# Side-chain replacements in a nanobody against a Fusobacterium DNA-binding protein

The target is a DNA-binding protein from Fusobacterium, and the sequence used may represent a single domain of it. The binder is a nanobody (VHH), numbered sequentially along its chain. All structures and outcomes described here come from computation, and none has been measured experimentally.

Target sequence: MDNKNKRSGRKTGKITVGMNHEEYIFYKLSRLSKVDKKLARAMVRDLGVWTSPKKAAAYLTKYVSTIYEKINSKEIFAKKVGNKYLILTESLVLLLEGIDN

Starting nanobody: QVQLVESGGGLVQAGGSLRLSCAASGNISSLAIVGWYRQTPGSQRELVATIFVRNGNFAGNTNYVDSVKGRFTISGDNAKNTVYLQMSSLKPEDTAVYYCNLVNYYLGLGDSYDYWGQGTQVTVSS

Predicted complex (target, then binder):
């Protein structure tokens, strides 16, 4: 069974290649280190379960345009409600790559 | 809490088939991932296949590593809360202890819980 349903800049041959966006994010979150889990919980405490691009940018000390880029590249999880994005706050931890130490 | 019991391992000749079972009991979250891992002595556990479980439905999307694509199939049986790994065209390099893993994910809490079975030996003779 060769499933190539989605390519989003991820390396081929990885188990994630066949995952849709939600599955990919959930898989990545399920593999967080203890440190990153603690950070994700802190973000949820500080920002709520869902947050806005503006609040996320302020929290991470990044430009709002960077947050929109990450939404569009599917590196974080967001839903569009009307003309606004709601970001799953815990997925923001995935922007802090390589935090295993 | 979740308990996982693997079965179905054994000795098989190259080219043969085995079906592994992973029976889950306990509280499974609305978002869970079941995975089969394998391990040889001196190595880390290697992920082999996954199946997503949503609202108790063990028929979610499946994913495989390249080395087993076309030979292994992961599936689930909702009535038995059981996940299977059907292995065919087995090779000596598939010899390993196979572990079932279930991760309960609690969306919005930023947290997850891992559960592991005890493992079942698969030995493929040439």
């Amino acid at each position: 069974m060769d499933n190539k349903n989605k390519r989003s800049g991820r390396k081929t041959g990885k188990i994630t290649v066949g995952m849709n966006h939600e599955e990919y994010i959930f898989y990545k979150l399920s593999r967080l280190s203890k440190v990153d889990k603690k950070l994700a919980r802190a973000m949820v405490r500080d920002l709520g379960v869902w947050t806005s691009p503006k609040k996320a940018a302020a929290y991470l000390t990044k430009y709002v345009s960077t947050i929109y880029e990450k939404i569009n590249s599917k590196e974080i999880f967001a839903k569009k409600v009307g003309n606004k994005y709601l970001i799953l706050t815990e997925s923001l931890v995935l922007l802090l790559e390589g935090i295993d130490n | 809490q979740v308990q996982l019991v693997e079965s179905g391992g054994g000795l098989v000749q190259a080219g043969g088939s085995l079906r592994l079972s992973c029976a889950a009991s306990g509280n499974i979250s609305s978002l869970a991932i079941v995975g089969w891992y394998r391990q040889t002595p001196g190595s880390q556990r290697e992920l082999v296949a996954t199946i997503f479980v949503r609202n108790g439905n063990f028929a979610g999307n499946t994913n495989y590593v390249d080395s087993v694509k076309g030979r292994f199939t992961i599936s689930g049986d909702n009535a038995k809360n059981t996940v299977y790994l059907q292995m065919s065209s087995l090779k000596p390099e598939d010899t390993a202890v196979y572990y079932c893993n279930l991760v309960n994910y609690y969306l919005g809490l930023g947290d997850s819980y891992d559960y592991w079975g005890q493992g079942t030996q698969v030995t493929v003779s040439s």

The site is mostly helical. Target I15, M19, F26, Y27, L29 and L88 offer nonpolar surface, interspersed with acidic E22, E23 and E90 and basic R31, K37 and R41. The nanobody meets it with all its CDR loops and part of its framework. Each variant is made from, and compared with, the current lead, initially the starting nanobody.

## L31I + F52H

Binder L31 in CDR1 rests against target F26, and F52 in CDR2 against target M19 and E23. The variant ranks lower, and no reliable pose emerges. The smaller, more polar histidine may cover M19 poorly, but its effect cannot be separated from that of the isoleucine.

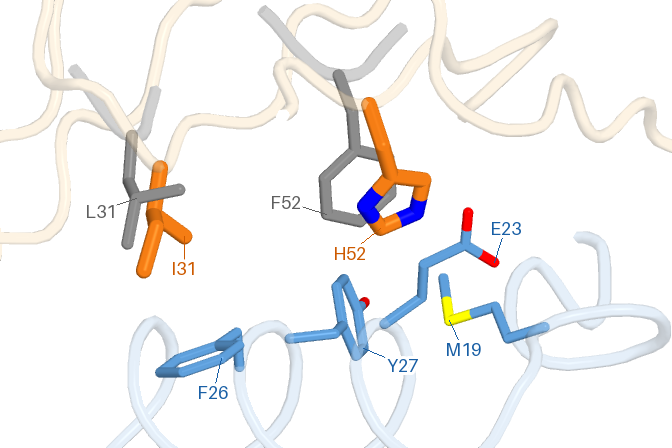
F52H and L31I near target M19, E23, F26 and Y27, with old side chains gray, new ones orange and target residues blue. In every panel, a dashed line is a polar contact in that particular model; a bond that most other predictions lack is treated as absent in the text.

## L109S

In CDR3, binder L109 only grazes target R41 and E90. Predicted binding is essentially unchanged, so the replacement is not kept. Serine brushes the same residues and V44, suggesting that the leucine side chain contributes little.

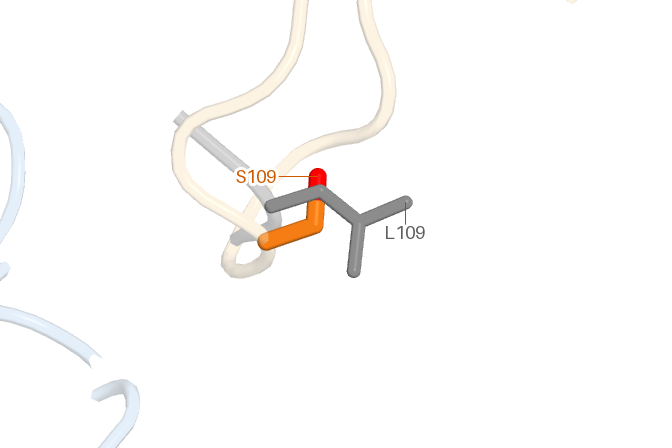
L109S, with no target residue near enough to be drawn.

## I33A + F58Y

Binder I33 in CDR1 lies against target Y27, while F58 in CDR2 has no consistent contact. This pair scores below the current lead and leaves the pose uncertain. Trimming the nonpolar side chain beside Y27 is a plausible cause, though F58Y may contribute.

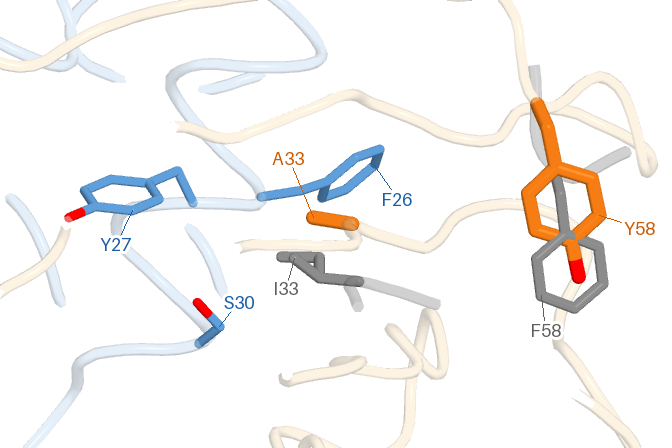
I33A and F58Y with target F26, Y27 and S30.

## L31P + N101T

Binder L31 contacts target F26, and N101 in CDR3 just reaches target R31. The variant is predicted to bind worse, with no dependable placement on the target. Proline could distort CDR1, but neither replacement is tested alone.

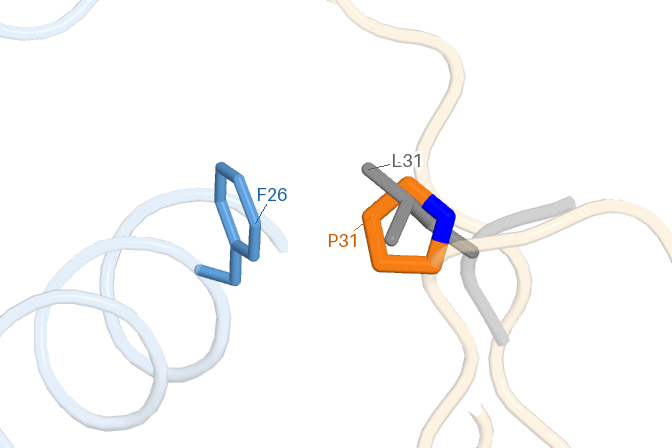
L31P beside target F26.

## R54K

Binder R54 in CDR2 forms a salt bridge with target E22. With lysine, the ranking is about the same and the current lead stays. The bridge persists, so either positive side chain appears to serve.

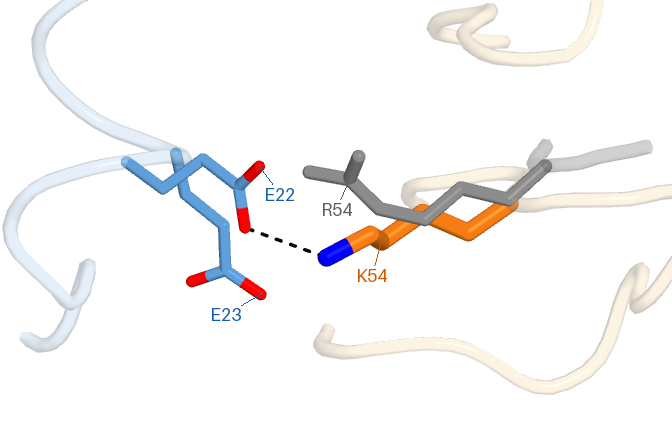
R54K with target E22 and E23.

## V103H + S112Q

In CDR3, binder V103 lightly touches target S30 and R31, and S112 hydrogen-bonds to target K37, partly through its backbone. The variant scores level with the current lead. H103 settles against target S30, Q112 against L29, and binder N61 gains a backbone hydrogen bond to E23. The bonds to K37 disappear, as does that from binder Y37 to target R31, so gains and losses may cancel.

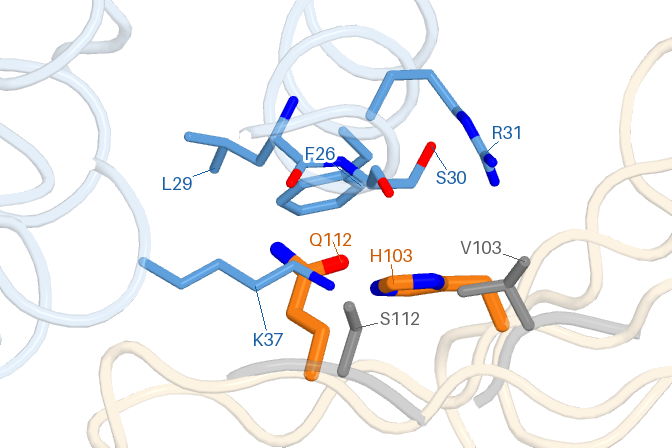
S112Q and V103H with target F26, L29, S30, R31 and K37.

## L31E + L107V

Binder L31 leans on target F26, and L107 in CDR3 on target L88. Predicted binding is neither stronger nor weaker. E31 still meets F26, V107 reaches both F26 and L88, and binder N61 again adds a backbone bond to E23. Position 31 apparently need not be leucine, at least in this pairing.

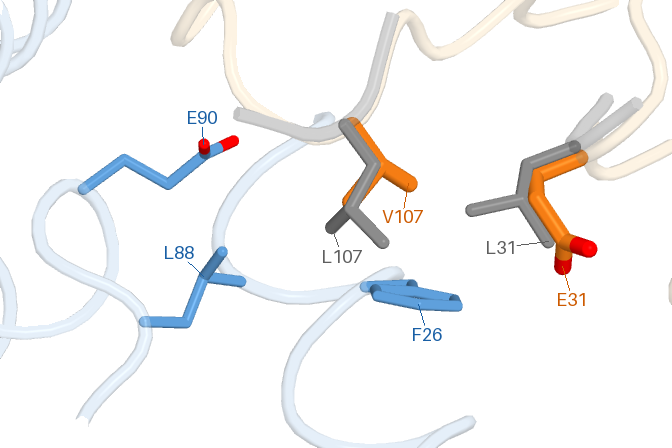
L107V and L31E with target F26, L88 and E90.

## F52N

Binder F52, which covers target M19 and E23, is now replaced alone. The variant ranks far lower and has no credible pose. A small polar amide probably cannot substitute for the ring's broad nonpolar face, in keeping with the earlier histidine variant.

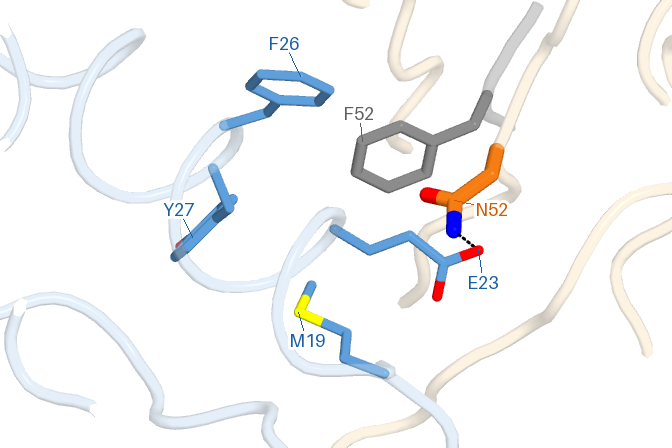
F52N with target M19, E23, F26 and Y27.

## G110E + S112W

Binder G110 in CDR3 skims target K37, A40, R41 and E90, while S112 bonds to K37. The ranking hardly moves. E110 makes only glancing contact with R41 and E90, whereas W112 lies against target L29, L32 and K37 and retains the backbone bond. Loss of the bond from binder Y37 to target R31 may offset the added packing.

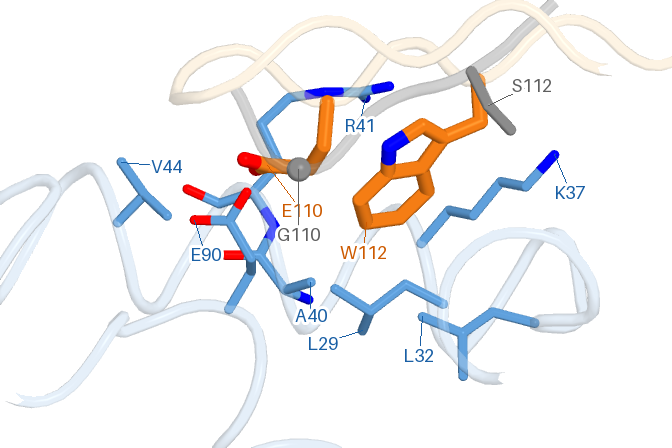
S112W and G110E with target L29, L32, K37, A40, R41, V44 and E90.

## F52P

This replacement also removes the binder ring that lies over target M19 and E23. Predicted binding is much weaker, and the pose is again unresolved. Proline offers less surface and constrains the backbone. Together, the variants at 52 suggest a need for a large hydrophobic side chain.

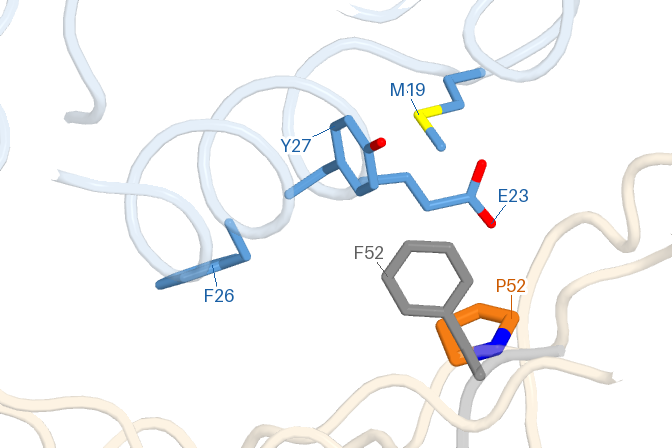
F52P with target M19, E23, F26 and Y27.

## I33T

Binder I33, the neighbor of target Y27, is replaced on its own. The variant scores below the current lead, without a trustworthy pose. Threonine keeps the branched shape but is smaller and polar, so, as with alanine, lost hydrophobic bulk is the likely cost.

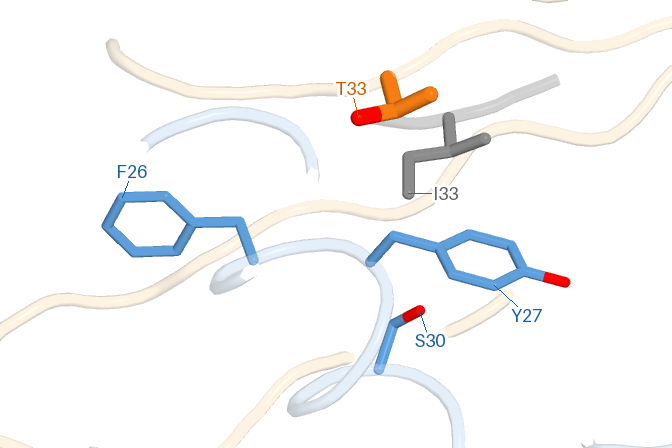
I33T with target F26, Y27 and S30.

## T50M

Binder T50 in CDR2 makes only marginal contact with target I15 and M19. The variant is predicted to bind better and becomes the current lead. M50 packs against target I15, M19 and Y27, and binder N63 gains a hydrogen bond to the backbone of target V17. The long, flexible side chain probably fills nonpolar space that threonine leaves open.

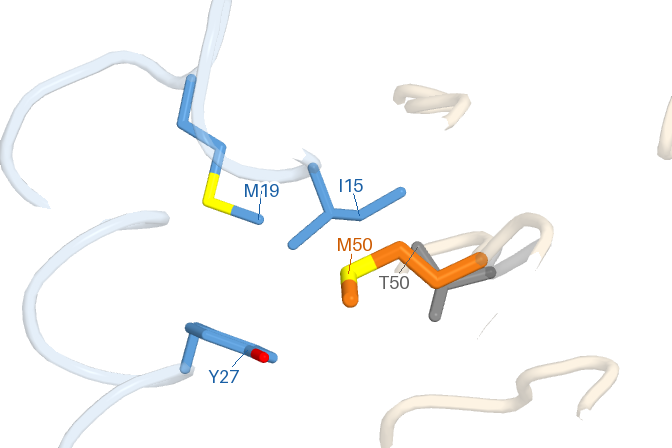
T50M with target I15, M19 and Y27.

## L107I + L109S

In the lead carrying T50M, binder L107 touches target F26 and L88, while L109 scarcely reaches R41 and E90. The pair ranks higher, and both replacements are carried forward. I107 keeps F26 but leaves L88, and the S109 backbone hydrogen-bonds to target E90. The loop may now sit better around that carboxylate. L109S alone was neutral in the starting design, so neither replacement can take sole credit.

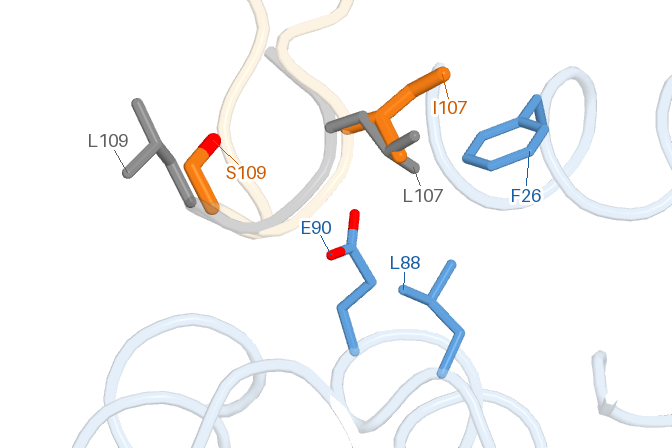
L107I and L109S with target F26, L88 and E90.

## G110L

Binder G110 now donates a backbone hydrogen bond to target E90. With leucine, the variant ranks lower. L110 lies against target A40, R41 and E90, and binder S109 gains a backbone bond to R41, but the bond from 110 is gone. Binder N61 and N63 also lose their bonds to the target backbone at G18, I15 and V17. Bulk here may unseat the closely fitted loop, whereas glutamate was tolerated in an earlier design that lacked the bond from 110.

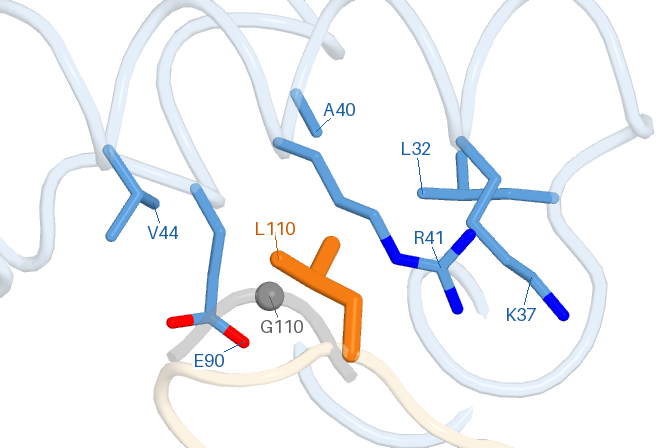
G110L with target L32, K37, A40, R41, V44 and E90.

## Y113D

Binder Y113 in CDR3 has no persistent contact with the target. Predicted binding is stronger with aspartate, and this variant becomes the current lead. D113 makes no lasting contact either, so the contacts do not explain the gain. An effect on loop shape or overall charge is possible.

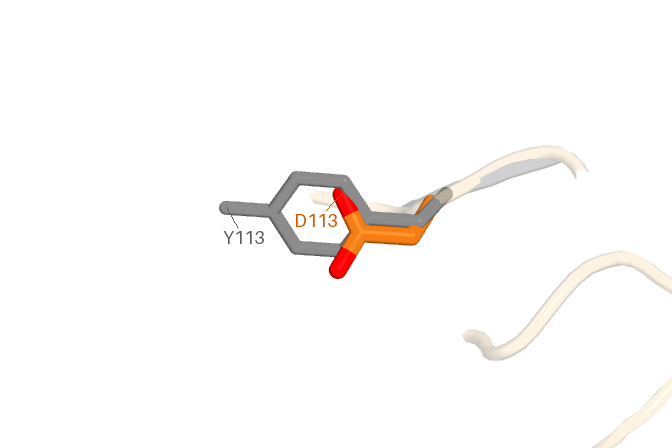
Y113D, with no target residue within drawing range.

## Y105F + I107L

Binder Y105 in CDR3 lies against target F26, L29, S30 and E90 and hydrogen-bonds to E90, while I107 touches F26. The variant scores far below the current lead. F105 keeps F26, L29 and S30 but loses E90, and L107 still meets F26. Binder M50 and N63 also cease to pack against target I15. The missing hydroxyl is a likely cause, although the reversal at 107 may share responsibility.

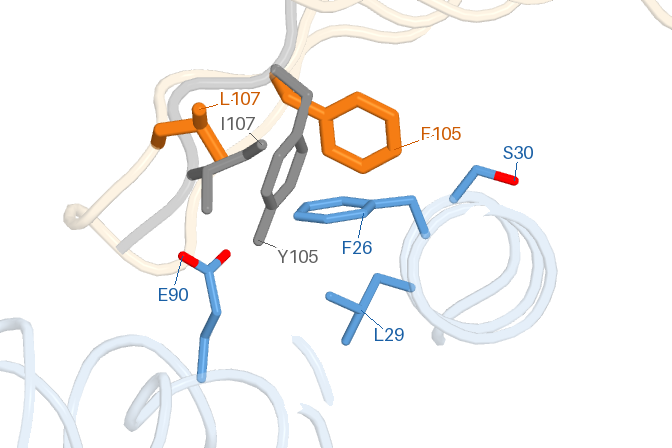
Y105F and I107L with target F26, L29, S30 and E90.

## Y105S + G110S

Binder Y105 and G110 both hydrogen-bond to target E90, and the tyrosine also spans F26, L29 and S30. The variant is predicted to bind much worse. S105 retains only F26, S110 merely brushes R41, and the pose shifts. Binder L31, I33 and R54 find new partners in target E22, F26 and E23, respectively, but the S109 bond to E90 is lost, along with packing of N61 on E23 and N63 on M19. Serine is probably too short to replace tyrosine, though G110S may also loosen the hold on E90.

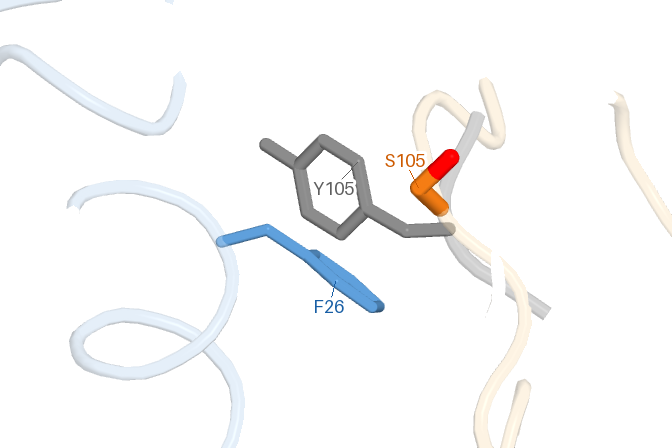
Y105S near target F26, with the old binder superimposed on the new pose.

## The resulting design

The best design combines T50M + L107I + L109S + Y113D. It ranks far higher than the start, and its interface is predicted with confidence.

Final nanobody: QVQLVESGGGLVQAGGSLRLSCAASGNISSLAIVGWYRQTPGSQRELVAMIFVRNGNFAGNTNYVDSVKGRFTISGDNAKNTVYLQMSSLKPEDTAVYYCNLVNYYIGSGDSDDYWGQGTQVTVSS

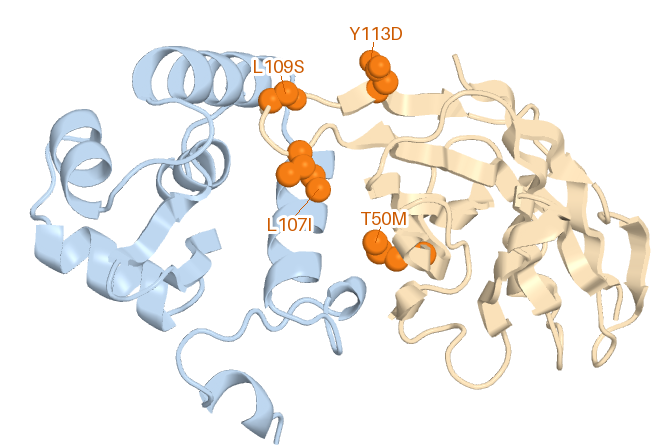
The whole final complex, with the target pale blue, the binder pale orange and side chains that differ from the start as orange spheres.

## What the predictions favor

Around target I15, M19 and Y27, the predictions favor substantial hydrophobic side chains: methionine at binder 50, phenylalanine at 52 and isoleucine at 33, although I33 is not among the final design's main contacts. Nearby, binder N61 and N63 bond to the target backbone, and either arginine or lysine at 54 pairs with target E22.

Target E90 appears to anchor CDR3, accepting hydrogen bonds from binder Y105 and the backbone of G108, S109 and G110. The favored loop keeps tyrosine at 105 and glycine at 110, pairs I107 with S109, and has aspartate at 113 for reasons that remain unclear. Binder D111 adds a salt bridge to target K37.

Positions 31, 103 and 112 tolerate some paired replacements without predicted benefit. The changes to avoid are smaller or more polar residues at 33 and 52, proline at 52, bulk at 110 once it bonds to E90, and probably any loss of the tyrosine at 105.